# Side-chain changes in a nanobody against the enterocin A immunity protein

A largely helical protein surface that mixes aromatic and aliphatic side chains with polar and charged ones poses a double problem: a binder has to cover the nonpolar groups without stranding the polar ones away from water or a hydrogen-bond partner. The site examined here, on the enterocin A immunity protein from Bacillota, was of this kind, and the binder was a nanobody (VHH).

Target sequence: MIKEDLQQTVHELFNSLSKSDSTEYQEILEVLQKVYLRLQKDESVEALANRLANFIYFKAYTEKIHFTKDQDKMIQKISSIGKYAGLNGSYRADYGDKSQF

Starting nanobody: EVQLVESGGGVVQPGRSLRLSCAASGFTFFLYTMHWVRQAPGKGLEWIGNIGAFRSTNYNPSLKSLVTISRDDSTNTLYLQMNSLRAEDTAIYYCARGRRWADPGEEPLLAIDYWGKGTLVTVSS

Here is the predicted structure of the unmutated complex.
Amino acid sequence: MIKEDLQQTVHELFNSLSKSDSTEYQEILEVLQKVYLRLQKDESVEALANRLANFIYFKAYTEKIHFTKDQDKMIQKISSIGKYAGLNGSYRADYGDKSQF
Amino acid sequence: EVQLVESGGGVVQPGRSLRLSCAASGFTFFLYTMHWVRQAPGKGLEWIGNIGAFRSTNYNPSLKSLVTISRDDSTNTLYLQMNSLRAEDTAIYYCARGRRWADPGEEPLLAIDYWGKGTLVTVSS
Repeated sequence: MIKEDLQQTVHELFNSLSKSDSTEYQEILEVLQKVYLRLQKDESVEALANRLANFIYFKAYTEKIHFTKDQDKMIQKISSIGKYAGLNGSYRADYGDKSQF
Repeated sequence: EVQLVESGGGVVQPGRSLRLSCAASGFTFFLYTMHWVRQAPGKGLEWIGNIGAFRSTNYNPSLKSLVTISRDDSTNTLYLQMNSLRAEDTAIYYCARGRRWADPGEEPLLAIDYWGKGTLVTVSS
């Protein structure tokens, strides 16, 4: 249920962003692929969603990346899943680092 | 410039297995759905299958039990594993690039925008 919801949202966001020829989304697309593939393994869904949402927002802020309203809704859904990670969720000093995935 | 270079073809005895490789360059490989297509002597193109960015595979139903497609995004390489080869599997095998997103309702050959030069597989007893 929550895992399948995250998988579907990640897939939809990937497809939406990858229709652009712009290279500005490339790092986000790489992380979306990695997250999708990790969800096929035994891993905390909420912690992964939390790290993914933080990564996307950080990259968008620092690199001035813009999303459509539909893309924003998908990112917000990922963020809402990640909020269930609570205080025990992963804290990262470098949210924009794709190596955490 | 996009390049797709197939390798691993050659002469093989019936009943054996063979693994073909396709080295990709000149584009961001992990974003693309990749295809294998073959053409037997005197025949038209026969789509074998594809694999998307998320490793979802689709196969020609007539070949599904005989083939496996995989990819390695760290080496930009597409693979075709063929098992229990028969004389009718003699063909030129092509690596081909599809779309940058998954579109499950689209005709496979219409989605292809770049073709490799092919590698010949001959199955001979």

All structures and binding effects described here were inferred by computation, not observed in experiments. Residues are numbered sequentially along each chain, not by an antibody scheme.

In the starting model, the binder's CDR1 loop lay against target Phe14, Leu29, Glu30 and Gln33, while CDR2 covered target His11, Phe14, Gln33, Tyr36 and Leu37. CDR3 met the target between Ser18 and Asp21. Each candidate was built from and compared with the best design at that point, called the template.

## 1. Phe54→Val/Ala111→Gly

With Phe54→Val/Ala111→Gly, the binder was predicted to underperform the template. Phe54 in CDR2 had rested against target His11, Phe14, Gln33 and Tyr36, whereas Ala111 in CDR3 had made no lasting contact. The candidate could not be placed reliably on the target. Valine probably covered less surface than the ring, although glycine may also have loosened CDR3.

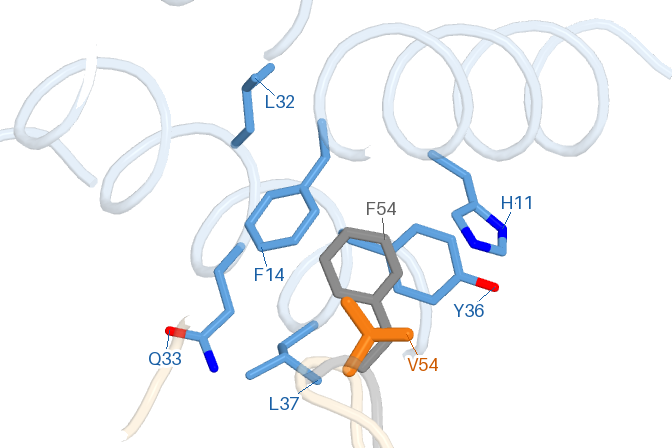
Phe54→Val overlaid on the template's pose near target His11, Phe14, Gln33 and Tyr36, with the old side chain gray, the new one orange and target residues blue. Dashes in these pictures mark polar contacts in a single prediction; the discussion ignores those that don't recur across predictions.

## 2. Arg55→Phe

For the Arg55→Phe candidate, predicted binding deteriorated. Arg55 in CDR2 had leaned on target Leu37, and no dependable arrangement of the complex emerged after the change. A flexible chain with a water-facing charge may have suited this spot better than a rigid ring.

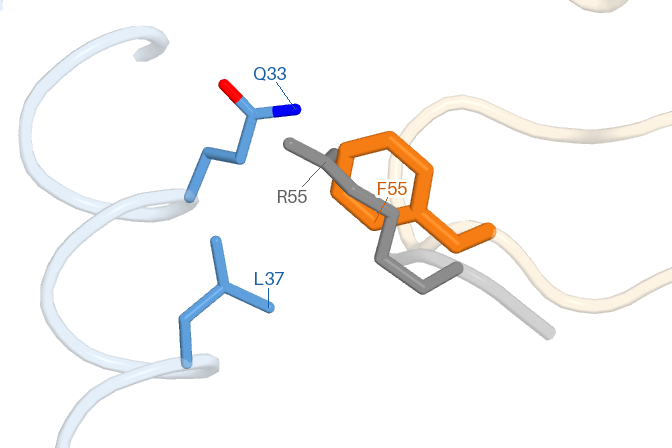
Arg55→Phe beside target Gln33 and Leu37.

## 3. Phe54→Tyr

The Phe54→Tyr candidate was dropped, as it was computed to bind far worse. The change added only a hydroxyl to the ring lying among target His11, Phe14, Gln33 and Tyr36, yet the binder's position became uncertain. The site plausibly lacked either room or a partner for that hydroxyl.

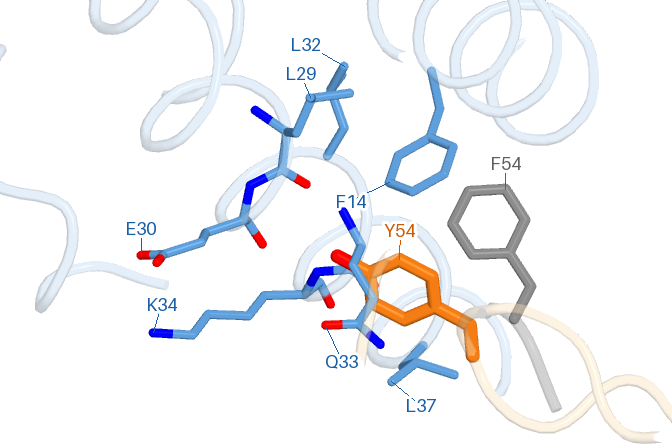
Phe54→Tyr overlaid on the template's pose near target Phe14, Leu32, Gln33 and Leu37.

## 4. Leu31→Ile/Phe54→Asp

Introducing Leu31→Ile/Phe54→Asp gave much looser predicted binding. Leu31 in CDR1 had contacted target Phe14 and Leu29, sharing the former with binder Phe54, and the new contacts could not be established. Burying aspartate's charge would be costly, but the different branching of isoleucine could also have contributed.

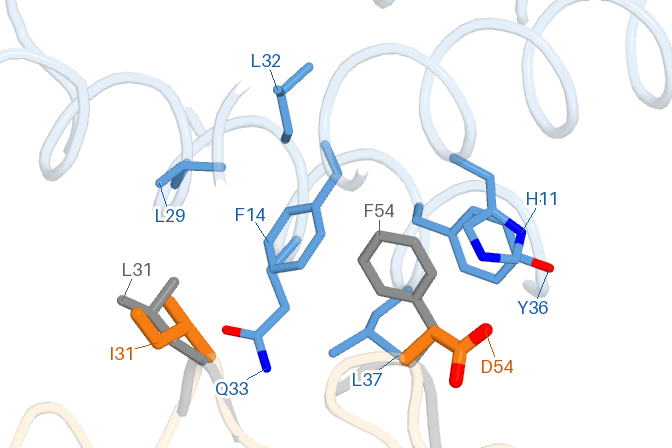
Leu31→Ile/Phe54→Asp overlaid on the template's pose near target His11, Phe14, Leu29 and Tyr36.

## 5. Thr28→Tyr/Phe54→His

With Thr28→Tyr/Phe54→His, the modelled binder fell far short of the template. Thr28 in CDR1 had only grazed target Gln26, and the candidate had no well-defined placement. The smaller, more polar ring at binder position 54 was a likely cause, though its effect was not separated from that of the tyrosine.

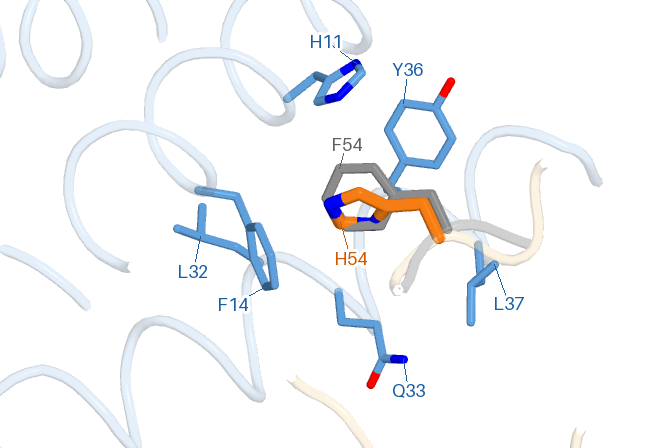
Phe54→His overlaid on the template's pose near target His11, Phe14, Gln33 and Tyr36.

## 6. Thr28→Tyr/Arg100→Tyr

For Thr28→Tyr/Arg100→Tyr, computed binding deteriorated sharply. Arg100 in CDR3 had hydrogen-bonded to target Ser18 and Ser20 and formed a salt bridge with target Asp21. No trustworthy complex was obtained afterwards. Tyrosine lacks arginine's charge and array of hydrogen-bond donors, which may explain the loss, but binder Tyr28 again remained a possible contributor.

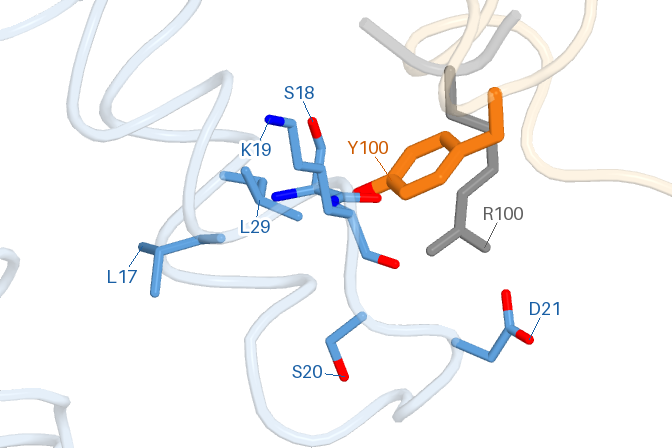
Arg100→Tyr overlaid on the template's pose near target Ser18, Ser20 and Asp21.

## 7. Phe30→Ile

The Phe30→Ile candidate was predicted to bind better and became the template. Phe30 in CDR1 had touched target Leu29, Glu30 and Gln33, and isoleucine gave up the Leu29 contact. Binder Thr28 gained a hydrogen bond to target Gln26, and both it and binder Leu31 now reached target Glu30, while binder Arg100 lost its salt bridge to target Asp21. The smaller side chain may have let CDR1 settle closer to the helix.

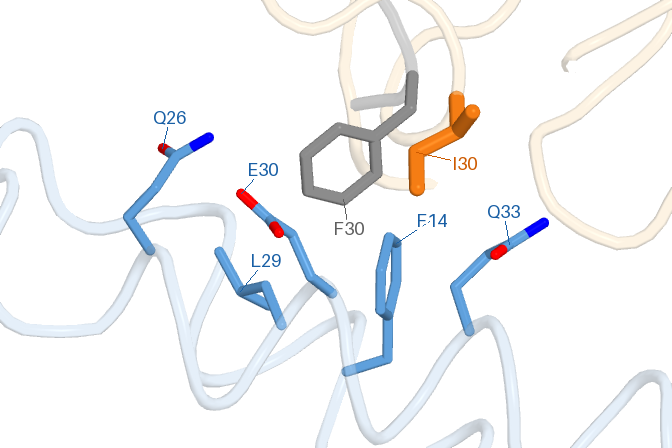
Phe30→Ile with target Gln26, Leu29, Glu30 and Gln33.

## 8. Gly52→Asn/Ser56→Leu

Introducing Gly52→Asn/Ser56→Leu gave much tighter predicted binding, and both changes joined Ile30 in the template. Neither CDR2 position had made a persistent contact before. Afterwards, Asn52 brushed target His11 and Leu56 brushed target His11 and Tyr36, while binder Thr28 lost its contact with target Glu30. Such light contacts did not explain so large a gain. The pair may have steadied the loop around binder Phe54, but neither change was tested alone.

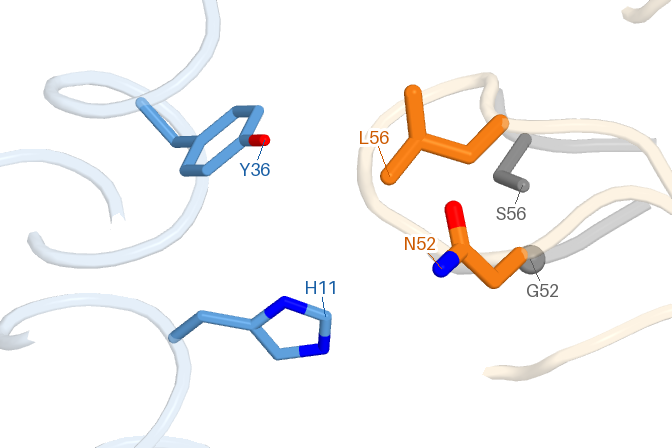
Gly52→Asn/Ser56→Leu with target His11 and Tyr36.

## 9. Leu31→Tyr

With Leu31→Tyr, the binder was predicted to underperform the new template by a wide margin. Leucine had fitted against target Phe14, Leu29 and Glu30, whereas the tyrosine candidate could not be positioned with confidence. A longer, hydroxyl-tipped side chain was probably a poor match for this mostly nonpolar patch.

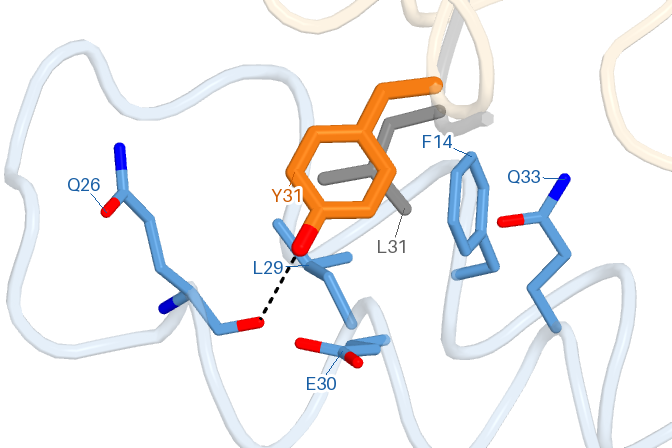
Leu31→Tyr with target Phe14, Leu29 and Glu30.

## 10. Phe54→Lys

For the Phe54→Lys candidate, modelled binding deteriorated severely. The ring's packing against target His11, Phe14, Gln33 and Tyr36 gave way to an unresolved interface. Lysine offers no flat face, and its charge would presumably be expensive to remove from water here.

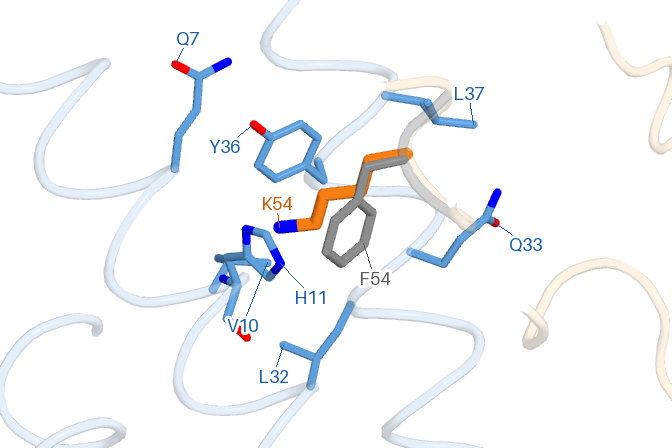
Phe54→Lys overlaid on the template's pose near target His11, Gln33 and Tyr36.

## 11. Ile30→Val

The Ile30→Val candidate brought no clear gain or loss in predicted binding, so the template kept isoleucine. In this template Ile30 lay against target Gln33 alone, and valine did the same. Isoleucine's additional carbon therefore appeared dispensable.

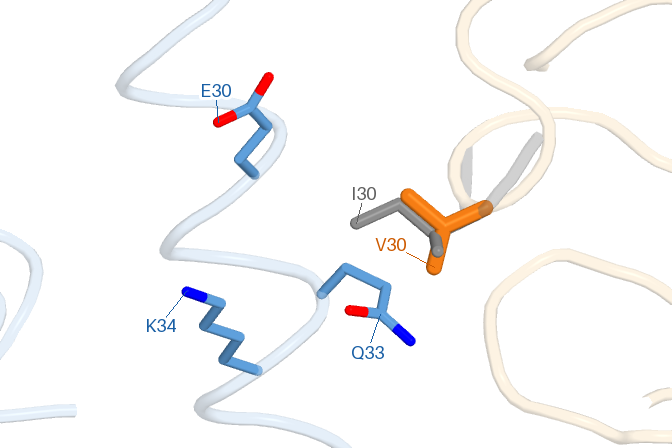
Ile30→Val with target Glu30, Gln33 and Lys34.

## 12. Ile30→His/Asp103→Tyr

Introducing Ile30→His/Asp103→Tyr loosened computed binding. Histidine only skimmed target Glu30 and Gln33, in place of isoleucine's firmer contact with the latter. In CDR3, Asp103 had formed a salt bridge with target Lys19, whereas tyrosine found no stable partner. The hydrogen bond from binder Thr28 to target Gln26 also disappeared. Poorer packing, the lost polar contacts or both could have been responsible.

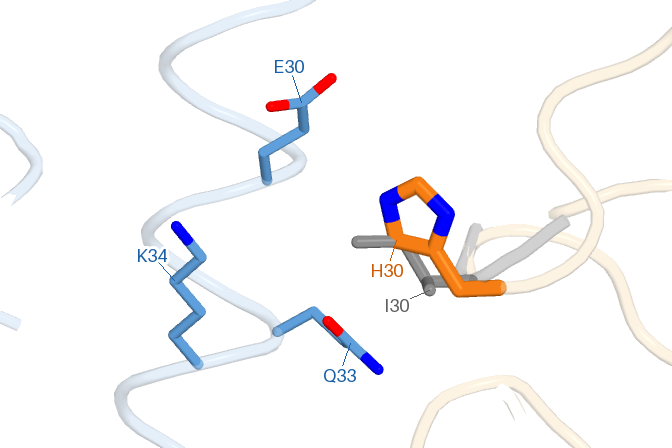
Ile30→His with target Glu30, Gln33 and Lys34.

## 13. Arg100→Asn

With Arg100→Asn, the modelled binder underperformed the template. Arginine had lain against target Ser18 and hydrogen-bonded to the backbone of target Ser18 and Ser20. Asparagine touched target Phe14 instead, and binder Trp101 lost contact with target Asn15. Although asparagine can donate hydrogen bonds, it was probably too short to reach the same backbone groups.

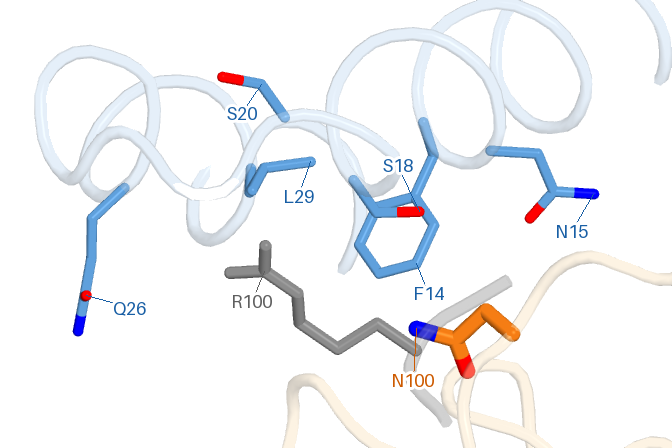
Arg100→Asn with target Phe14, Asn15, Ser18 and Ser20.

## 14. Ala53→Ser/Phe54→Ile

For Ala53→Ser/Phe54→Ile, predicted binding declined steeply. Ala53 in CDR2 had sat against target Phe14, with its backbone hydrogen-bonded to target Gln33, and the candidate yielded no reliable binding geometry. Serine added polarity beside an aromatic surface and isoleucine removed the neighbouring binder ring, so either could have disturbed the fit.

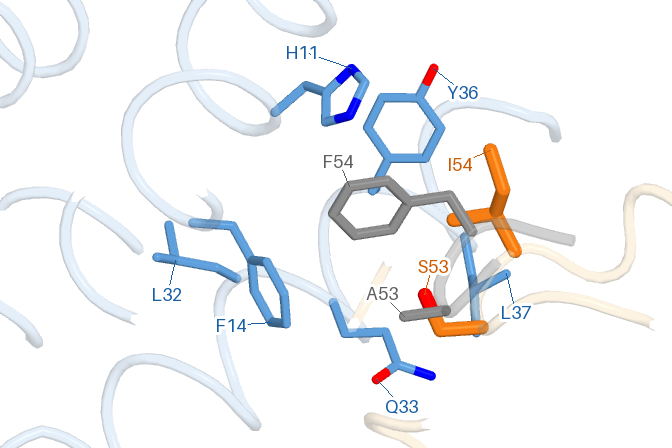
Ala53→Ser/Phe54→Ile with target His11, Phe14, Gln33 and Tyr36.

## 15. Trp101→Gln

The Trp101→Gln candidate was dropped, with far weaker computed binding. Trp101 in CDR3 had spanned target Asn15, Ser18 and Lys19. Glutamine retained the Lys19 contact and hydrogen-bonded to target Asp21, but binder Arg100 lost its hold on target Ser18 and Ser20. The broad indole thus seemed both to cover the helix and to position its neighbour, roles that a new hydrogen bond did not replace.

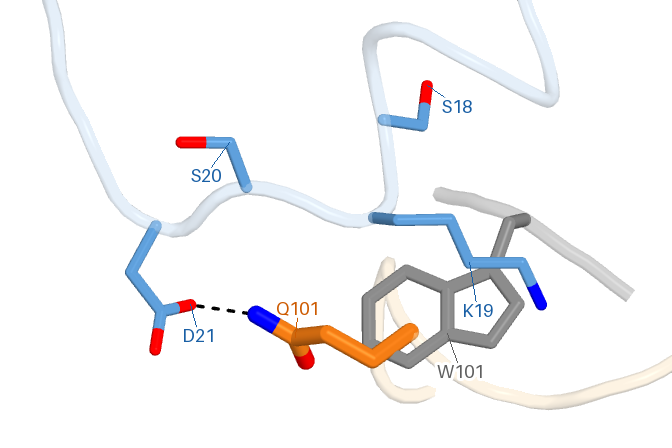
Trp101→Gln near target Ser18, Lys19, Ser20 and Asp21, with the template overlaid on the candidate's pose.

## 16. Thr28→Asn

Introducing Thr28→Asn left predicted binding about steady, and the template was retained. Threonine's hydrogen bond to target Gln26 was exchanged for one from asparagine to target Glu30. The two polar contacts were apparently of similar value.

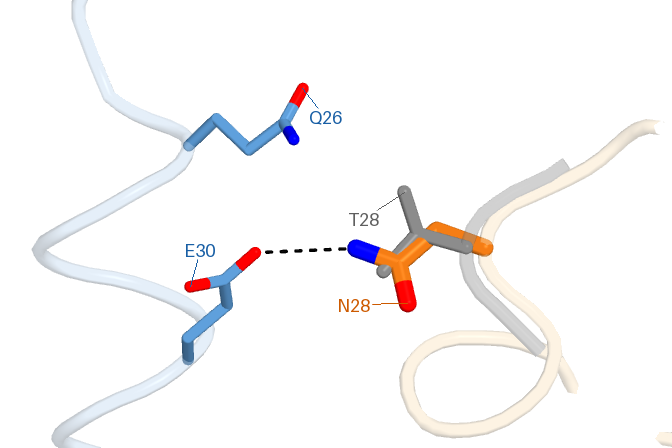
Thr28→Asn with target Gln26 and Glu30.

## 17. Phe54→Met

With Phe54→Met, the binder was predicted to fall far below the template. Methionine touched target His11, Phe14, Gln33 and Tyr36 just as phenylalanine had, so the contacts alone did not explain the loss. A flexible chain may have reached the same neighbours without reproducing the fit of a rigid aromatic ring.

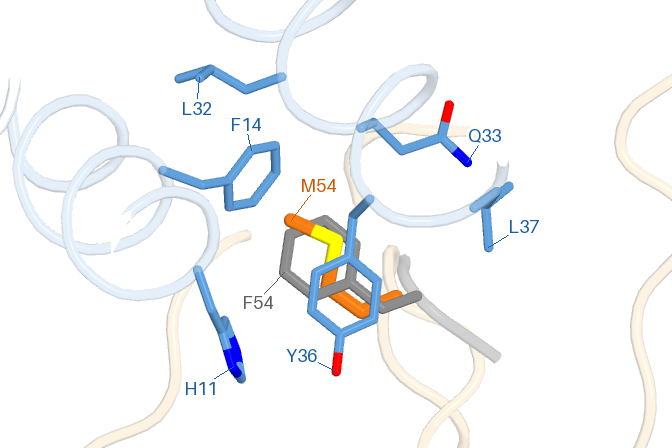
Phe54→Met with target His11, Phe14, Gln33 and Tyr36.

## The best design and the target's preferences

Candidate 8 was the best overall, differing from the start by Phe30→Ile/Gly52→Asn/Ser56→Leu. It was predicted to bind far better than the starting nanobody, and its interface was modelled with moderate confidence.

Final nanobody: EVQLVESGGGVVQPGRSLRLSCAASGFTFILYTMHWVRQAPGKGLEWIGNINAFRLTNYNPSLKSLVTISRDDSTNTLYLQMNSLRAEDTAIYYCARGRRWADPGEEPLLAIDYWGKGTLVTVSS

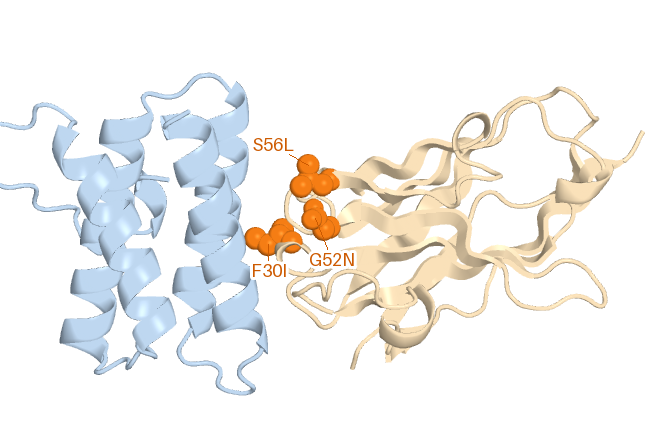
The whole final complex, with the target pale blue, the binder pale orange and the side chains that differ from the start shown as orange spheres.

The predictions favored a nonpolar core of binder Leu31, Ala53 and Phe54 around target Phe14. Position 54 appeared to need a plain aromatic ring: tyrosine, lysine and methionine each fared far worse alone, and every paired change that removed the phenylalanine also lost ground. Nearby on the binder, Asn52 and Leu56 were favored as a pair, and arginine was preferred to phenylalanine at 55. In CDR1, isoleucine or valine suited position 30, and a small hydrogen-bonding residue, threonine or asparagine, served at 28.

In CDR3, the predictions favored a long hydrogen-bond donor, Arg100, against the backbone of target Ser18 and Ser20, with the broad ring of binder Trp101 beside it. An acidic residue at binder position 103 facing target Lys19 also seemed useful, though it was never changed alone. The models argued against adding polarity or flexibility at binder position 54, placing bulky rings at 30 or 31, and shortening the side chains at 100 or 101.